# Designing a minibinder for a bacterial DUF4879 domain-containing protein

Target sequence: MKKNKLAILLSLASLFGVNAYAQTEKPQEAPAAKNALTAQSQLLPNPESPIRADEKALDIKSEIAYIPAPPLTNMWVYAVGSTTCGWEYTSNLPVTNCDHGGNLLRAAVLEIGYGFNPIAGMNGVTLPGSMYSSTPVCITGGYYTWPCAAGQIVVGSLKEYSLDGYQNGLFRYQNTSTNWPHNTISTQINIR

Starting binder: MKYDENEEKFFDLLYQYSVKYGNGDPEEVIAKMTKEELKKLKELLKKSNLDPSIKSKFQKYLDR

Predicted structure:
Amino acid sequence: MKKNKLAILLSLASLFGVNAYAQTEKPQEAPAAKNALTAQSQLLPNPESPIRADEKALDIKSEIAYIPAPPLTNMWVYAVGSTTCGWEYTSNLPVTNCDHGGNLLRAAVLEIGYGFNPIAGMNGVTLPGSMYSSTPVCITGGYYTWPCAAGQIVVGSLKEYSLDGYQNGLFRYQNTSTNWPHNTISTQINIR
Amino acid sequence: MKYDENEEKFFDLLYQYSVKYGNGDPEEVIAKMTKEELKKLKELLKKSNLDPSIKSKFQKYLDR
């Protein structure tokens, strides 16, 4: 809880008798998460938790001057976004920490390698056509980064899915590697 | 499924266009490719031994 001090913290809460010092109801205590999902924001890597690249899984392909399609080797739900929460970074979470909601709900999946059959769903229901963004991912300084500069080797993608119409639920994503024998891998998260 | 050189070349070529067009989704990449760029991709798909349902899916994207 950041907030303080001082005189003019105008977070209005409909409180009775709680602020002996001045006020008032301080209105909006909720962070203004709405702005994080505006069309003007691109979901960028979290600088406080950069993602170390597993170059070993891609070594053969990344050492070739002409790069074949990298095998699909890993994926996870990188972030979940909503009107209520903005983007929450979720890479190691089985369930979101924020209680998401509002008019917009989105999930971003980071996948390493190249696949040909992305499938996203909520609560066991496949959501065809729900992908609204697919951003190439590359390696810079040993970390997965995006957007990529011209000439960088693309090793994966960040795929963003619209889950609008849901307030919560089990998001599941899978994709199938282009490399023989075409393994399918999946990831999921419970969205509060 | 057995290794198939035409299948491998198909996906490698598609990946190269994913890089060119800056998009990691094969369907969206195919939608951006020119008629000339699609010629080789169509040829490789035809010659490949990809599972028929996968072939049909990609053929649908390629027939525009």

All structures and binding outcomes here are computational predictions, not assay results.

## 1. What does Y15L/Q16N/S18V/E28I do?

It gives a much poorer predicted binder, with no reliable placement on the target. In the starting design, helix 1 sets Y15 against target I67, P68, A69, P70 and Y114, and Y15 hydrogen-bonds to the V154 backbone. Leucine lacks its ring and hydroxyl, a plausible cause, although valine also removes the S18 hydroxyl that bonds to target Y114.

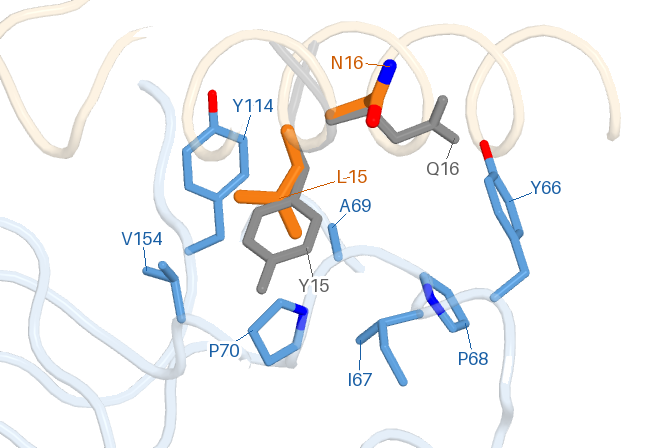
Y15L/Q16N overlaid on the earlier pose near target Y66–P70, Y114 and V154, with old side chains gray, new ones orange and the target blue. Each close-up shows one of several predicted models, with close polar atoms joined by dashes; the text goes by what most predictions agree on, which may be fewer bonds.

## 2. How does V19N/G22Q/G24A/I54H fare?

The modelled interface improves, and this becomes the working design. V19 lay against target V154; N19 bonds to that residue's backbone and touches I153. In the following loop, Q22 bonds to the target Q152 backbone, while A24 trades glycine's hydrogen bonds for contact with target S157. H54 adds target N117 to its F116 contact. Pairing amides with exposed backbone may help, but no substitution is isolated.

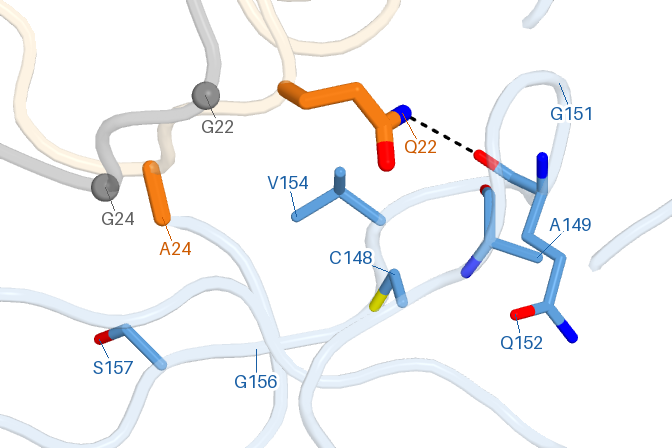
G24A and G22Q near target Q152, V154 and S157.

## 3. What follows from V29T/K57R?

The predicted effect is positive, and both are kept. Neither residue at binder position 29 engages the target steadily, and R57 in helix 4 bonds to the target F116 backbone as lysine did. Binder P26 gains contact with F116, but the substituted residues' own contacts do not explain the gain.

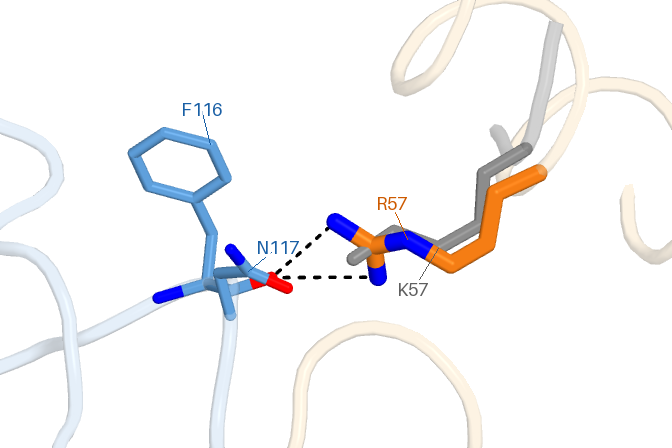
K57R beside target F116 and N117.

## 4. Does K2E/Y3K matter?

Predicted binding is essentially unchanged, so the working design stays. At the binder's N-terminus, position 2 only grazes target W180 either way. K3 rests on W180 as tyrosine did, suggesting that lysine's long hydrocarbon stem can replace a ring here.

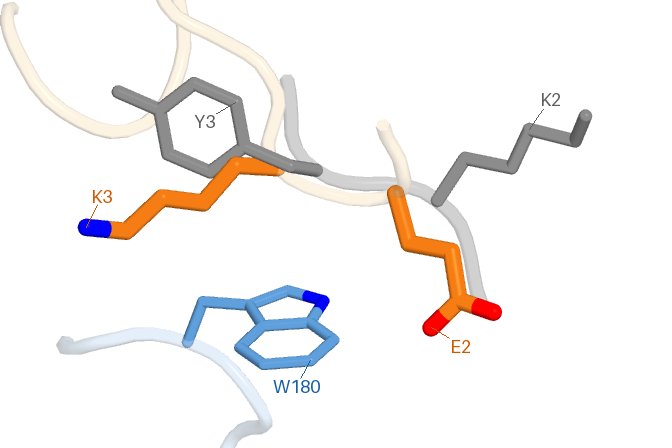
Y3K and K2E next to target W180.

## 5. What happens with M1I/F11M/L14Q/Q22K?

This variant is predicted to destabilize the complex greatly, and its position is uncertain. M1 and L14 were marginal contacts, whereas F11 in helix 1 lay against target F116 and T178, and Q22 bonded to the Q152 backbone. Losing the F11 ring may be costly, but the other substitutions could contribute.

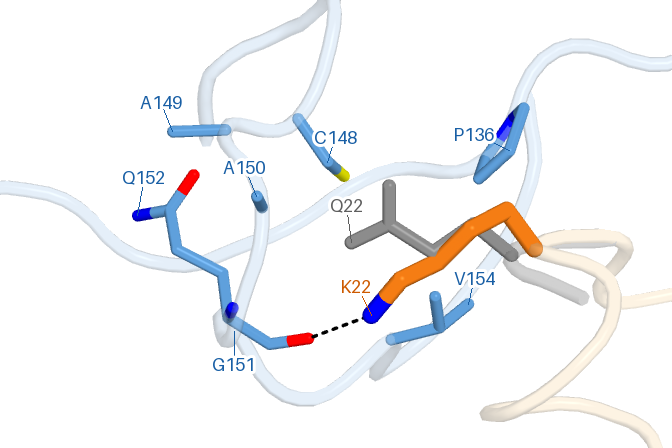
Q22K near target C148–Q152.

## 6. Where does Y3H/L14I lead?

The modelled interface is about as good as before, and neither is adopted. H3 keeps the contact with target W180, and I14 skims target Y114 as leucine did. Binder D25 gains bonds to target S134 and K159 without a net benefit.

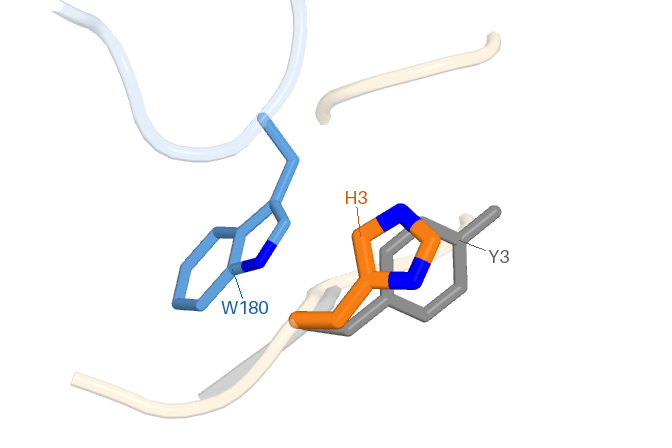
Y3H against target W180.

## 7. What is the effect of E7A/Q22K/R57L/F58W?

It is expected to reduce affinity sharply. A7 loses glutamate's hydrogen bond and contact with target H182, while K22 still bonds to the Q152 backbone. Binder L57, W58 and P26 all lose their hold on target F116. Leucine has no side-chain donor, and tryptophan may be too bulky to sit as phenylalanine did.

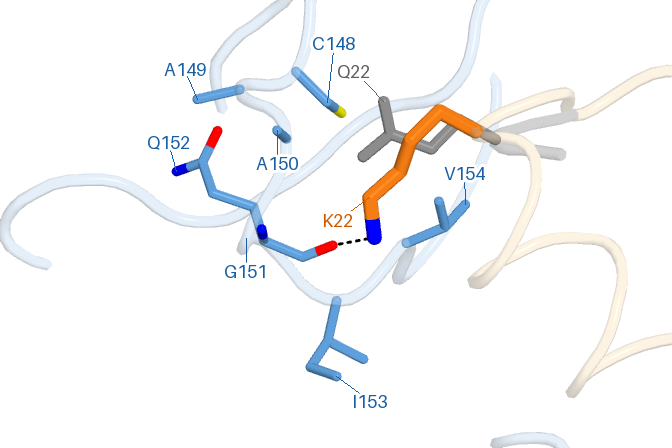
Q22K alongside target C148–V154.

## 8. How does Y3R/D12N/Q22N/E28R compare?

The predicted effect is roughly neutral, leaving the working design in place. R3 still rests on target W180. N12 loses aspartate's hydrogen bond to target Y66 but keeps the P68 contact and A69 backbone bond, so charge seems dispensable there. The shorter N22 bonds to the target backbone at C148 instead of Q152, and R28 adds a backbone bond at M131.

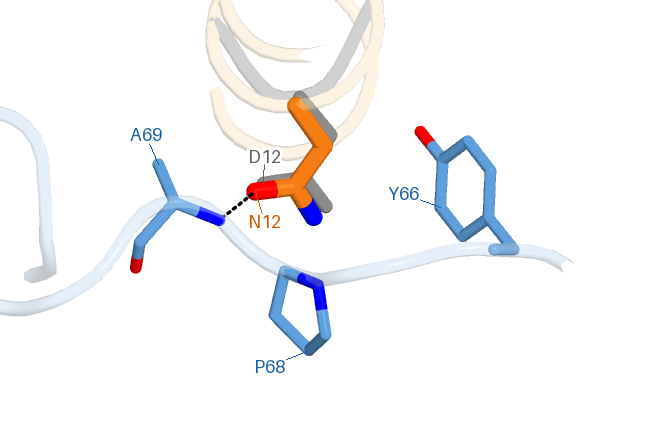
D12N with target Y66, P68 and A69.

## 9. What comes of M1Q/Y3K/N23A/L62A?

This is a better predicted binder and becomes the working design. Positions 1 and 3 meet target W180 as before, and position 62 stays clear of the target. A23 now brushes target P136 and V154, A24 shifts from target S157 to S134, and D25 bonds to S134. L14 regains contact with target Y114, while S18 loses its bond to it. A better-seated loop is one possible explanation.

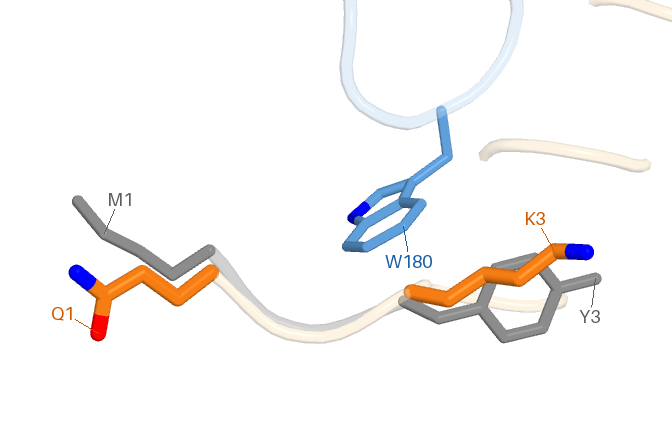
M1Q and Y3K near target W180.

## 10. What does F11Y/S18I/Q22W/R57S change?

The modelled interface deteriorates badly. Y11 keeps phenylalanine's contacts, and I18 presses more closely on target Y114 and V154. However, W22 swaps the Q152 backbone bond for contact with target A149 and A150, and S57 no longer reaches F116. Binder D25 also loses its salt bridge to target K159. The added nonpolar contact apparently cannot replace these polar links.

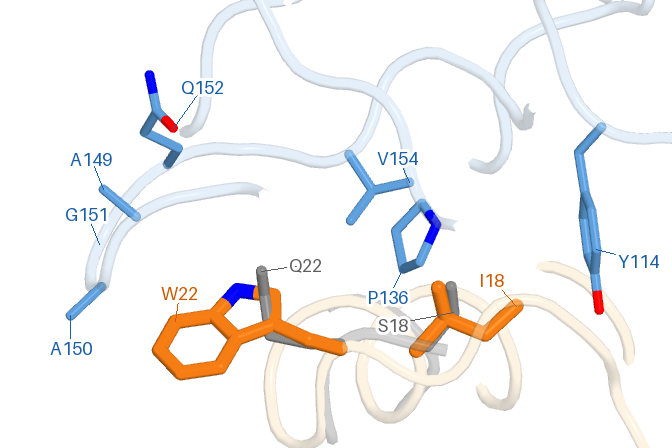
Q22W and S18I near target Y114, A149, A150 and V154.

## 11. How does D12S/N19V/Q22N/H54I perform?

The predicted effect is negative. S12 bonds to the target backbone at I67 instead of A69 and leaves P68, while binder Y15 loses contact with I67 and P68. Reverting to V19 and I54 gives up the target V154 backbone bond and N117 contact, respectively. Q22N was tolerated in variant 8, so the other substitutions are likelier causes.

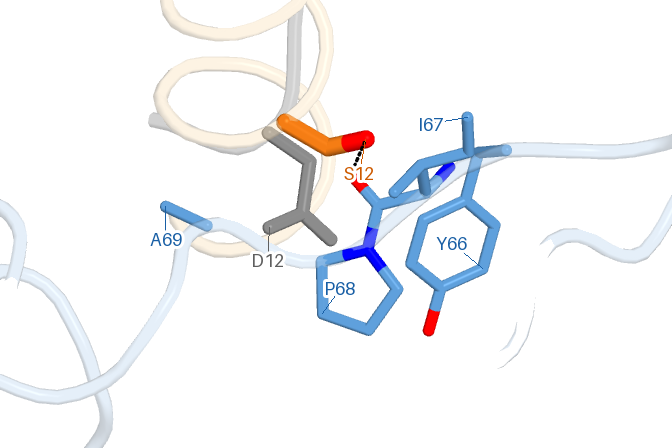
D12S beside target Y66–A69.

## 12. What about K3R/L14K/Y15F/N19T?

The result is a far poorer predicted binder. R3 stays on target W180, but K14 leaves Y114. F15 keeps most of tyrosine's contacts yet, lacking the hydroxyl, loses the bond to the target V154 backbone. T19 keeps its own bond there but loses I153. The hydroxyl may matter, though binder D25 also loses its polar links.

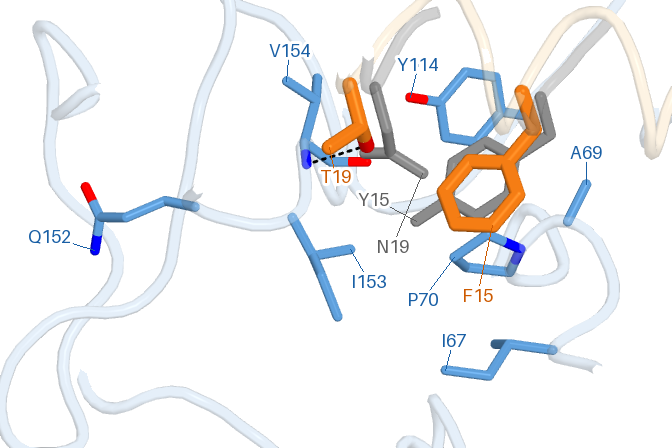
Y15F and N19T near target I67, P70, Y114 and V154.

## 13. What results from Q1R/E7L/L14R/Q22K?

A large drop in affinity is expected. Position 1 remains peripheral, and K22 retains the target Q152 backbone bond. L7 cannot hydrogen-bond to target H182, and R14 gives up Y114 for faint contact with G115 and T178. As in variant 12, a charged residue seems ill suited to leucine's place against the Y114 ring.

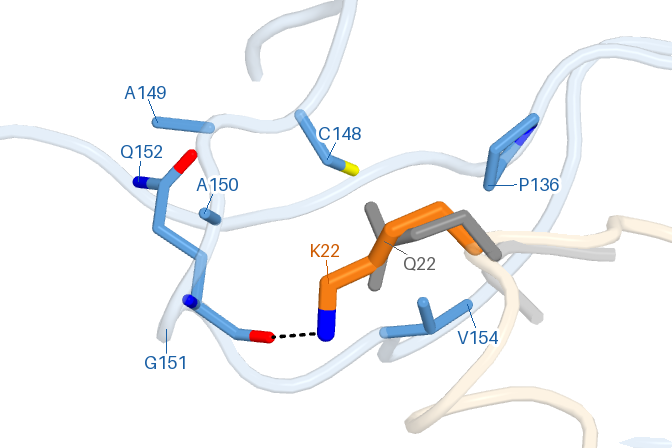
Q22K near target A149–Q152 and V154.

## 14. How does the complex respond to F11V/D12F/Y15W/Q16I?

These helix 1 substitutions are predicted to destabilize it severely. The smaller V11 keeps target T178 but loses F116. F12 forfeits the hydrogen bonds to target Y66 and A69, and W15 loses the V154 bond. W15 and, faintly, I16 now reach target I64, hinting that the bulkier rings displace the helix.

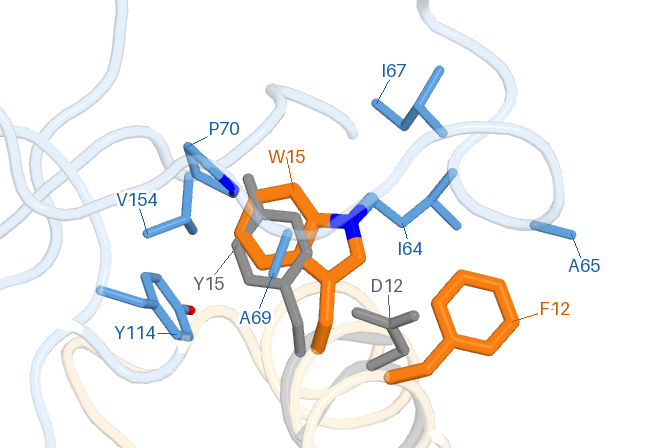
Y15W and D12F among target I64, A65, I67, A69 and Y114.

## 15. What does Y15L/N19W/D25H/P26V bring?

The predicted effect is strongly negative, and no dependable bound arrangement emerges. The substitutions remove the side chains bonding to the target V154 backbone, the acid paired with K159, and the proline against Y114 and F116. Y15L also appeared in variant 1, which casts suspicion on it without isolating it.

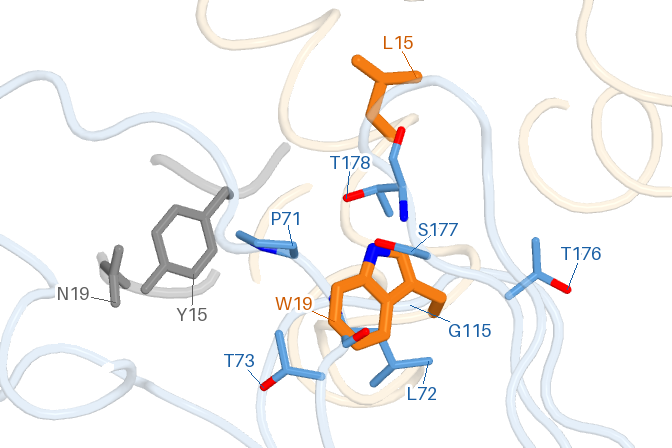
Y15L and N19W overlaid on the earlier pose, with target P71–T73, G115 and T176–T178.

## 16. What is the outcome of Q16M/A23I/A24Q/F58Y?

This is a poorer predicted binder. M16 remains marginal, I23 loses alanine's light contacts, and Y58 only grazes target F116. Q24 leaves target S134 and P136 to bond with the G113 backbone and touch Y114, G156 and S157. Binder L14 and Y15 lose their packing against Y114 and V154, respectively, so the longer Q24 may crowd the site.

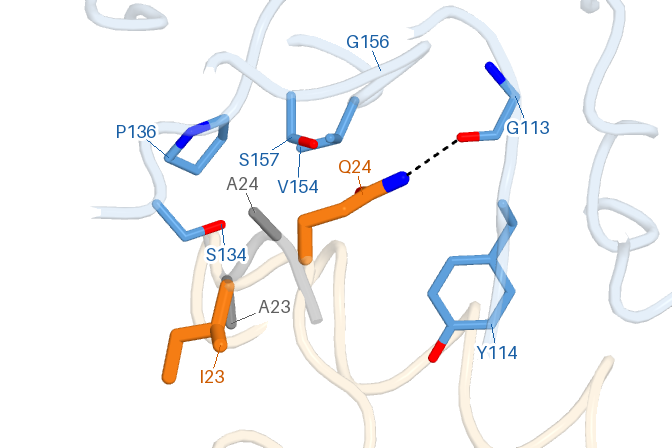
A24Q and A23I near target G113, Y114, S134, P136 and S157.

## Which design comes out on top?

Variant 9, which carries the substitutions of variants 2 and 3, is a much better predicted binder than the start, with a confidently modelled interface.

Final binder: QKKDENEEKFFDLLYQYSNKYQAADPEETIAKMTKEELKKLKELLKKSNLDPSHKSRFQKYADR

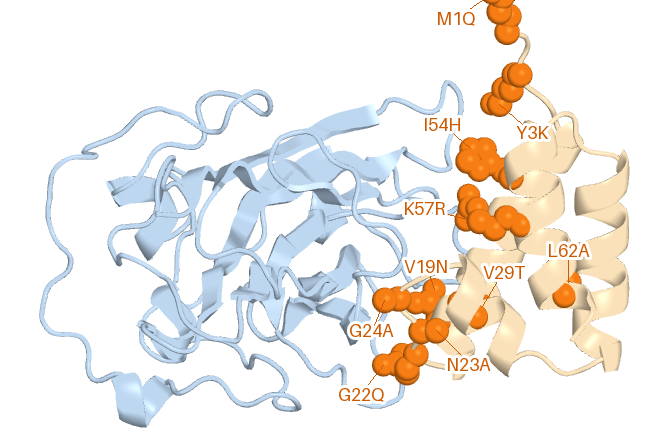
The final complex, with the target pale blue, the binder pale orange and side chains that differ from the start as orange spheres.

## What does this target want from a binder?

Since substitutions always came in groups, these preferences are inferences. The predictions favor tyrosine at binder position 15, with its ring against target I67–P70 and Y114 and its hydroxyl available to the V154 backbone. Around it they favor F11 against target F116 and T178, an aliphatic residue at 14 against Y114, E7 bonding to H182, and aspartate or asparagine at 12 bonding to the A69 backbone.

Amides at binder positions 19 and 22 suit the exposed target backbone at V154 and Q152. Small residues appear to suit 23 and 24, and D25 pairs with target S134 and K159. Target F116 is best surrounded by binder P26, L50, H54 and F58, with R57 bonding to its backbone. Position 3 accepts varied rings and long side chains against target W180.

The predictions argue against replacing Y15 or F11, putting charge at 14, or enlarging 23, 24 or 58. They also disfavor trading the hydrogen-bonding side chains at 7, 12, 22 and 57 for nonpolar ones.